Engineer: The surface to cover is a patch of helices and loops on an OmpR/PhoB-type domain-containing protein from Micromonosporaceae, and the binder is a nanobody.

The target sequence, possibly one domain of the protein, is: MPTVTLTVTLSGPDAQVSADRLVQAISEVEHGSAHGTPVTTPVVIDTASRRVLLGGRPVRFTRREYDLLLFLTSHPGAAFTRLQLLREVWGHEFSGERTVDVHVRRVRVKLGVHGDAISTVHGFGYRLEPSNSLSLLRHLPN

The starting nanobody is: EVQLVESGGGVVQPGGSLRLSCVASRISLSNNGMAWYRQTPGNQRDWLATIMKSGSLYYADSVKGRFTVSRDNAKNTVYLQMNSLRPEDTALYYCRDLGYSYWGQGTLVTVSS

Analyst: The structures and binding outcomes here are all predictions, with no affinity measurements behind them. Numbering runs sequentially along each chain and follows no antibody scheme. Every replacement is in the nanobody, and each mutant is built on and compared with the baseline, the best design so far.

Engineer: What does Y58H in CDR2 do?

Analyst: The starting nanobody has no reliable placement on the target, so Y58 has no known partners. With histidine, computed binding goes down. The smaller, more polar ring leaves the placement uncertain, and no contact explains the loss.

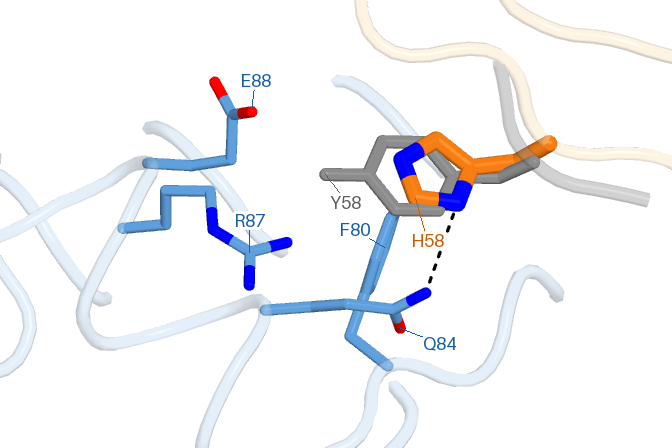
Y58H is shown with target residues F80, Q84, R87 and E88, with the old side chain gray, the new one orange and the target's residues blue. Only one of the repeated predictions is pictured each time, with dashes for its possible hydrogen bonds; the text follows the consensus of the predictions, so the two can differ.

Engineer: And G99Q, which adds a side chain in CDR3?

Analyst: The glycine has no assignable contacts, and the modelled interaction stays about the same. Q99 makes a backbone hydrogen bond to the target's R138. Such a bond need not involve the new side chain, which may be why glutamine adds little. It is not kept.

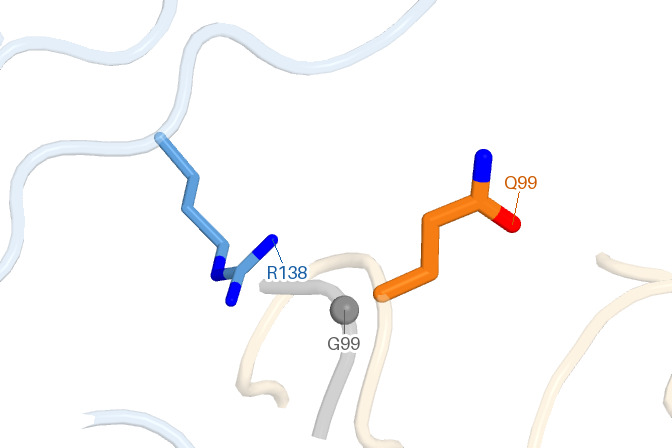
G99Q is shown with the target's R138.

Engineer: What about two tyrosines, M52Y in CDR2 and G99Y in CDR3?

Analyst: Neither original residue has a defined partner. The modelled interaction gets weaker. Both replacements add aromatic bulk, but the nanobody finds no dependable position, and their effects cannot be separated.

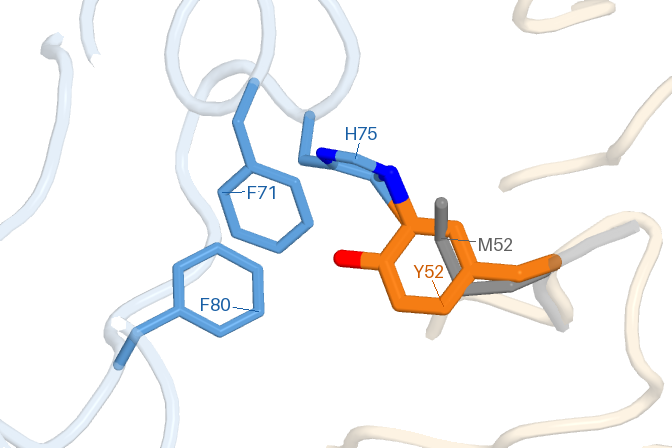
M52Y is shown with target residues F71, H75 and F80, the old binder laid onto the new pose.

Engineer: Suppose Y58F is paired with S101N in CDR3?

Analyst: The contacts of Y58 and S101 are unresolved, and computed binding drops when both change. One loses a hydroxyl and the other trades its hydroxyl for an amide, but without a trustworthy pose the cause stays open.

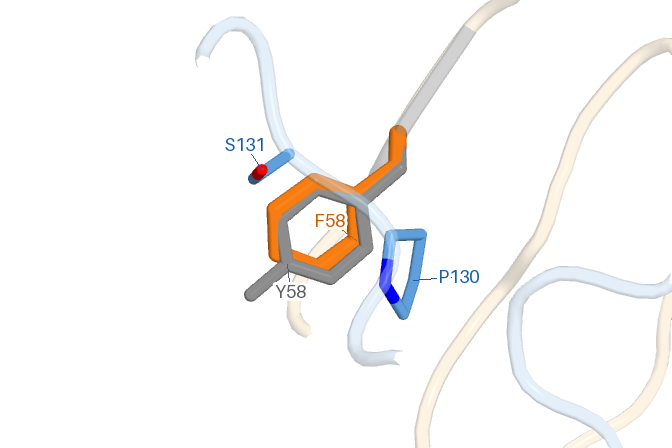
Y58F appears with target residues P130 and S131, the old binder overlaid on the new pose.

Engineer: How does Y100T in CDR3 fare?

Analyst: What Y100 touches is unknown in this baseline. Computed binding is roughly unchanged, and the tyrosine stays. Since neither version docks convincingly, this says little about the ring's value in a formed interface.

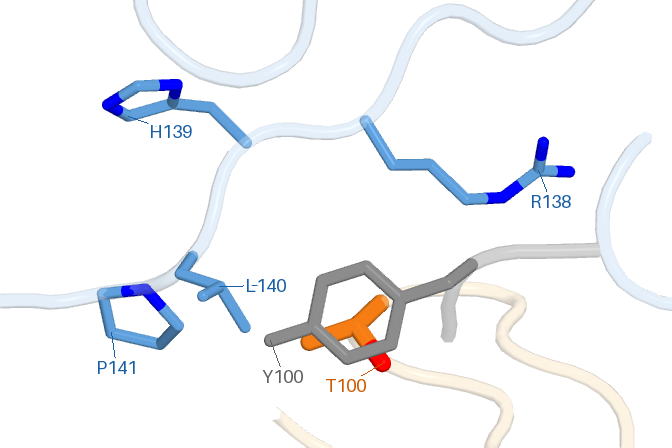
Y100T is shown with target residues R138, H139, L140 and P141.

Engineer: What comes of S56T in CDR2 with L98Y in CDR3?

Analyst: Neither S56 nor L98 has established contacts. The pair weakens the modelled interaction. Both side chains grow, by a methyl group and to a ring, but the docking is too uncertain to blame either.

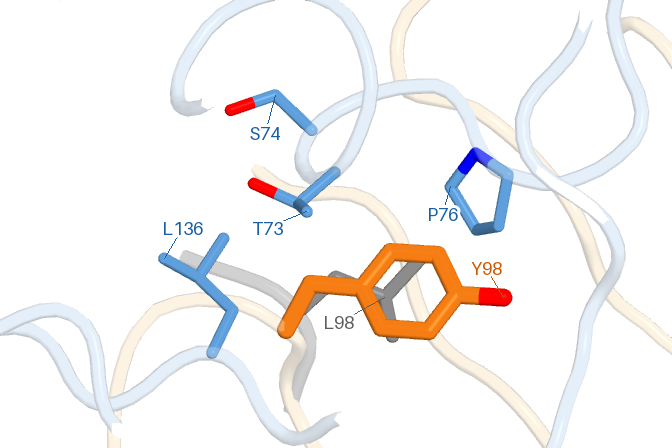
L98Y appears with target residues T73, S74, P76 and L136, the old binder laid onto the new pose.

Engineer: What if Y58R puts a positive charge in CDR2?

Analyst: Y58 still has no defined partner, and computed binding falls with arginine. No credible pose emerges to show what the charge meets.

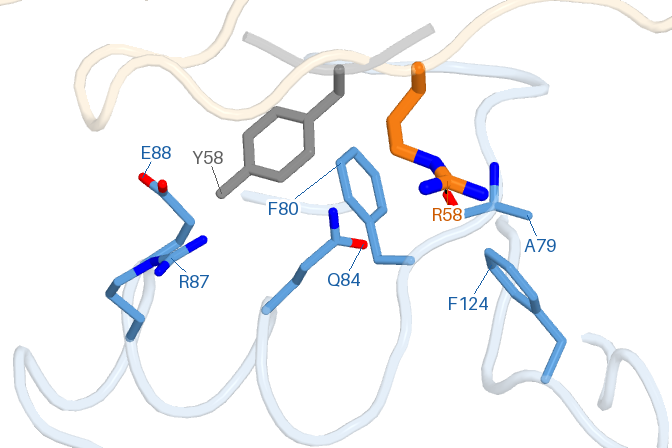
Y58R is shown with target residues including F80, Q84, R87 and E88.

Engineer: And the opposite charge, Y58E?

Analyst: Against the same unplaced tyrosine, the modelled interaction again gets weaker, and the pose stays unresolved. Histidine, arginine and glutamate all lose, which suggests that tyrosine's large neutral ring suits this position better than either charge does.

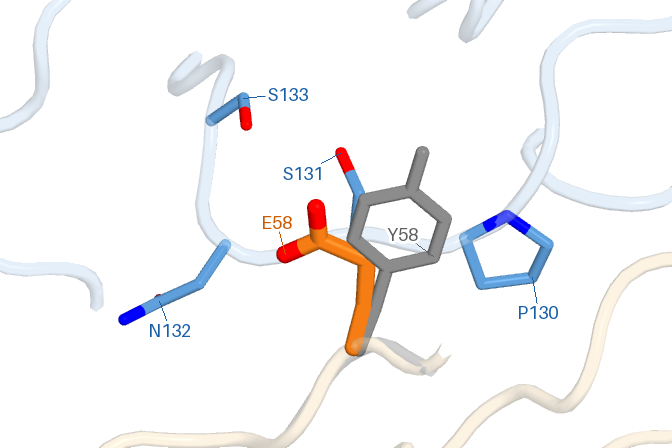
Y58E appears with target residues P130, S131, N132 and S133, the old binder overlaid on the new pose.

Engineer: How about two amides in CDR2, T50Q and M52N?

Analyst: No partners can be assigned to T50 or M52. Computed binding goes down, and the mutant remains unplaced. Losing methionine's hydrophobic surface could matter, but this pair cannot establish that.

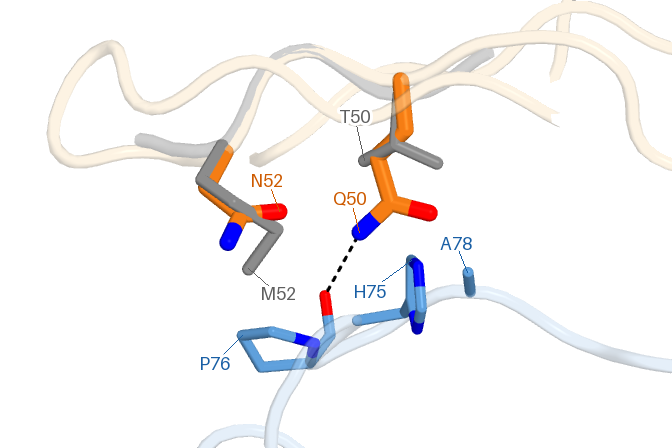
M52N and T50Q appear with target residues H75, P76 and A78, the old binder laid onto the new pose.

Engineer: What does S101L do on its own?

Analyst: The serine's surroundings on the target are uncertain. Leucine makes the modelled interaction weaker, with no dependable new contacts. This CDR3 position may prefer something small, which would also fit the mutant carrying S101N.

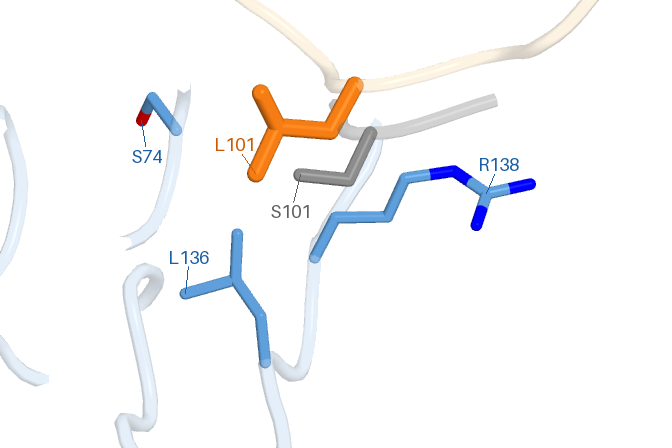
S101L is shown with target residues S74, L136 and R138.

Engineer: And S54V together with Y58E, both in CDR2?

Analyst: Neither starting residue has a known contact, and computed binding declines. The pose is still doubtful. Y58E already loses alone, so all this shows about the valine is that it does not rescue the glutamate.

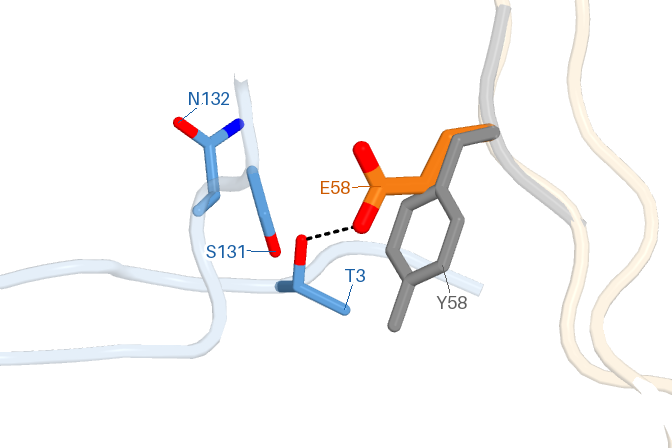
Y58E appears with target residues T3, S131 and N132, the old binder overlaid on the new pose.

Engineer: What happens with T50I and S56R in that same loop?

Analyst: These replace two small polar residues with undetermined partners. The modelled interaction gets weaker. A hydrophobic side chain and a positive charge arrive together, and no reliable structure distinguishes their effects.

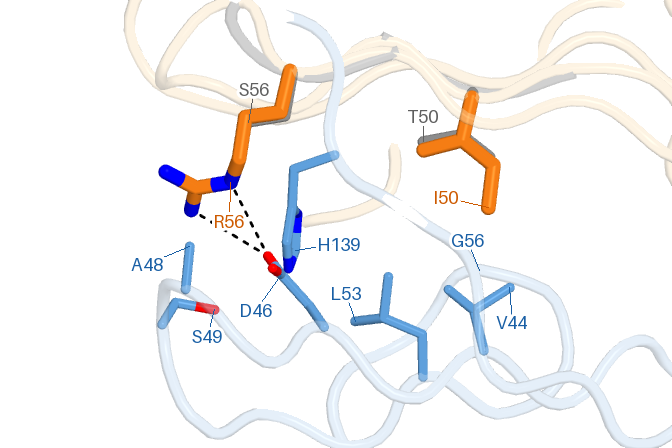
S56R and T50I appear with target residues including D46, A48, S49 and H139, the old binder laid onto the new pose.

Engineer: What about Y100V?

Analyst: Y100 remains without assigned contacts, and valine lowers computed binding. The similarly sized threonine is tolerated, so losing the ring seems an incomplete explanation, and the uncertain pose offers no other.

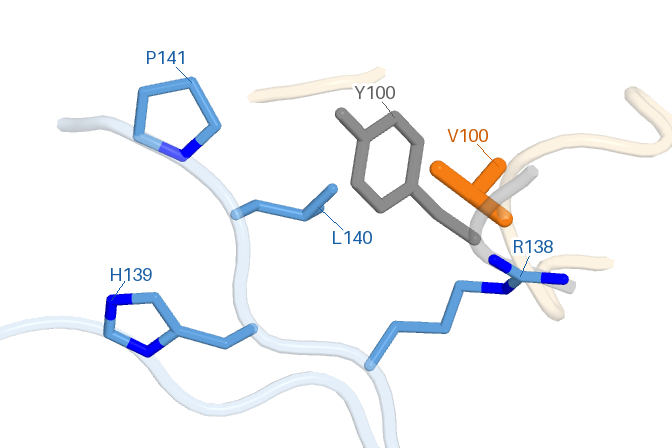
Y100V is shown with target residues R138, H139, L140 and P141.

Engineer: How does S56G do alongside R96K in CDR3?

Analyst: S56 and R96 cannot be placed against the target, and the modelled interaction holds about level. Lysine keeps the positive charge and glycine adds flexibility, but no clear pose results. The starting design remains the baseline.

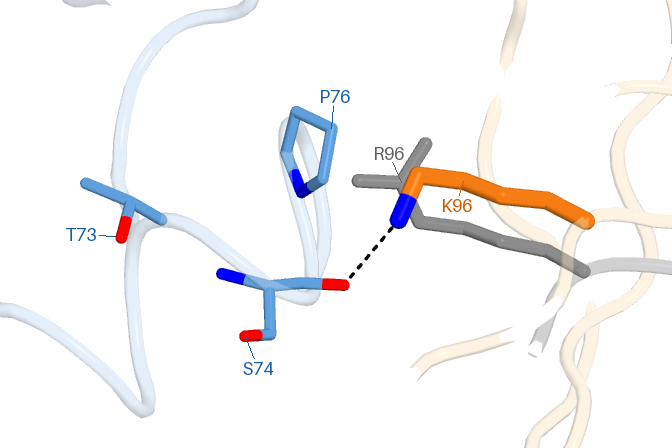
R96K is shown with target residues T73, S74 and P76.

Engineer: And S56R by itself?

Analyst: S56 has no defined contact to give up. Computed binding goes up sharply, and this mutant becomes the baseline. R56 forms a salt bridge with the target's E88 and lies against the target's R87, despite their like charges. Arginine's reach to that helical glutamate probably anchors CDR2 and outweighs the repulsion. Since the same replacement loses when combined with T50I, the isoleucine appears harmful in that pairing.

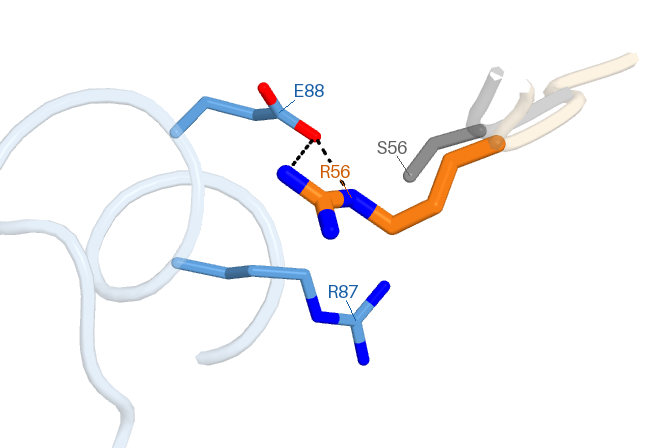
S56R is shown with target residues R87 and E88.

Engineer: With R56 carried forward, what do G99K and S101G do in CDR3?

Analyst: In this baseline, G99 makes a backbone hydrogen bond to the target's R138, while S101 only grazes target residues S74, L136 and R138. The modelled interaction gets stronger, and both replacements are kept. K99 retains the backbone bond, G101 has no persistent target contact, and the binder's Y100 loses its packing against the target's L140. These contacts do not explain the gain. Glycine might let the loop settle more easily, but neither replacement is tested alone.

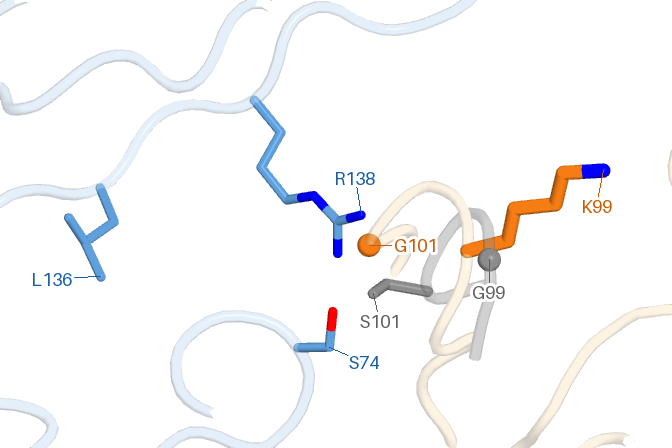
G99K and S101G are shown with target residues S74, L136 and R138.

Engineer: What about adding L98T and Y102L, also in CDR3?

Analyst: L98 rests against the target's H75 and makes a backbone hydrogen bond to its S74, while Y102 lies on the target's L140. The modelled interaction gets much stronger, and both replacements join the baseline. T98 still meets H75, but its backbone bond now goes to the target's R138, and L102 keeps the L140 contact. Elsewhere, binder residues W47, M52 and Y100 gain packing against target residues G77, F80 and H139, respectively. The smaller side chains may let the whole nanobody seat more closely, though the credit belongs to the pair.

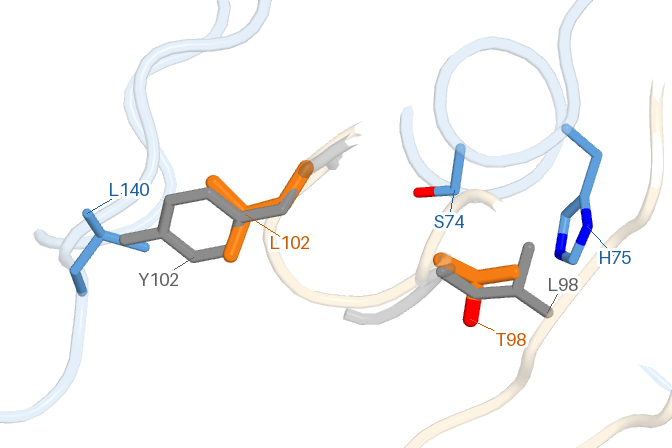
L98T and Y102L appear with target residues S74, H75 and L140, the old binder overlaid on the new pose.

Engineer: Which design is best overall?

Analyst: The one carrying S56R, L98T, G99K, S101G and Y102L. Its computed binding is far above the start's, and its interface is confidently predicted.

Its sequence is: EVQLVESGGGVVQPGGSLRLSCVASRISLSNNGMAWYRQTPGNQRDWLATIMKSGRLYYADSVKGRFTVSRDNAKNTVYLQMNSLRPEDTALYYCRDTKYGLWGQGTLVTVSS

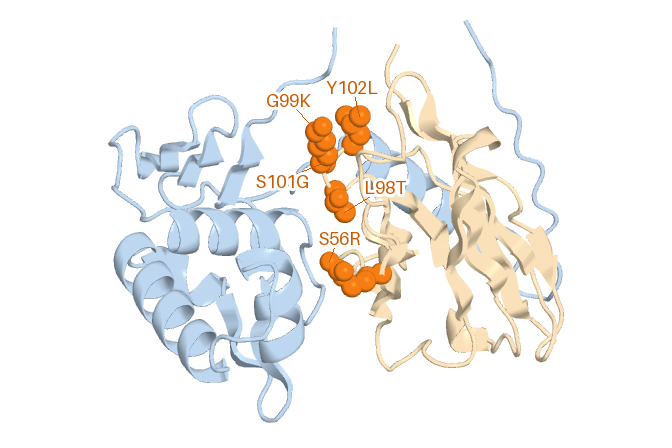
The whole final complex is shown with the target pale blue, the binder pale orange and the side chains that differ from the start as orange spheres.

Engineer: So what does this target want from a binder?

Analyst: In CDR2, the predictions favor a long, positive side chain at 56 that reaches the target's E88, and arginine there is the only gain traced to a single replacement. They also favor tyrosine at 58, which in the final complex lies against target residues F80, Q84 and E88 and hydrogen-bonds to E88. A flexible, hydrophobic methionine at 52 fits against the target's F71, H75, F80 and E88.

In CDR3, they favor backbone hydrogen bonds from 98 and 99 to the target's R138, with a compact threonine at 98 against its H75, little bulk at 101, and leucine at 102 against its L140. The ring of the binder's Y100 covers the target's H139, L140 and P141, and the binder's R96 bonds to the backbone of the target's S74 while resting on its P76.

Other regions contribute too. In the framework, Y37 hydrogen-bonds to the backbone of the target's P76 and W47 covers its G77 and A78, while I27 in CDR1 meets its P141.

The predictions argue against histidine or a charge at binder position 58, valine at 100, leucine at 101, and isoleucine at 50 alongside R56. Those warnings come from mutants without a reliable pose, so their structural causes remain uncertain.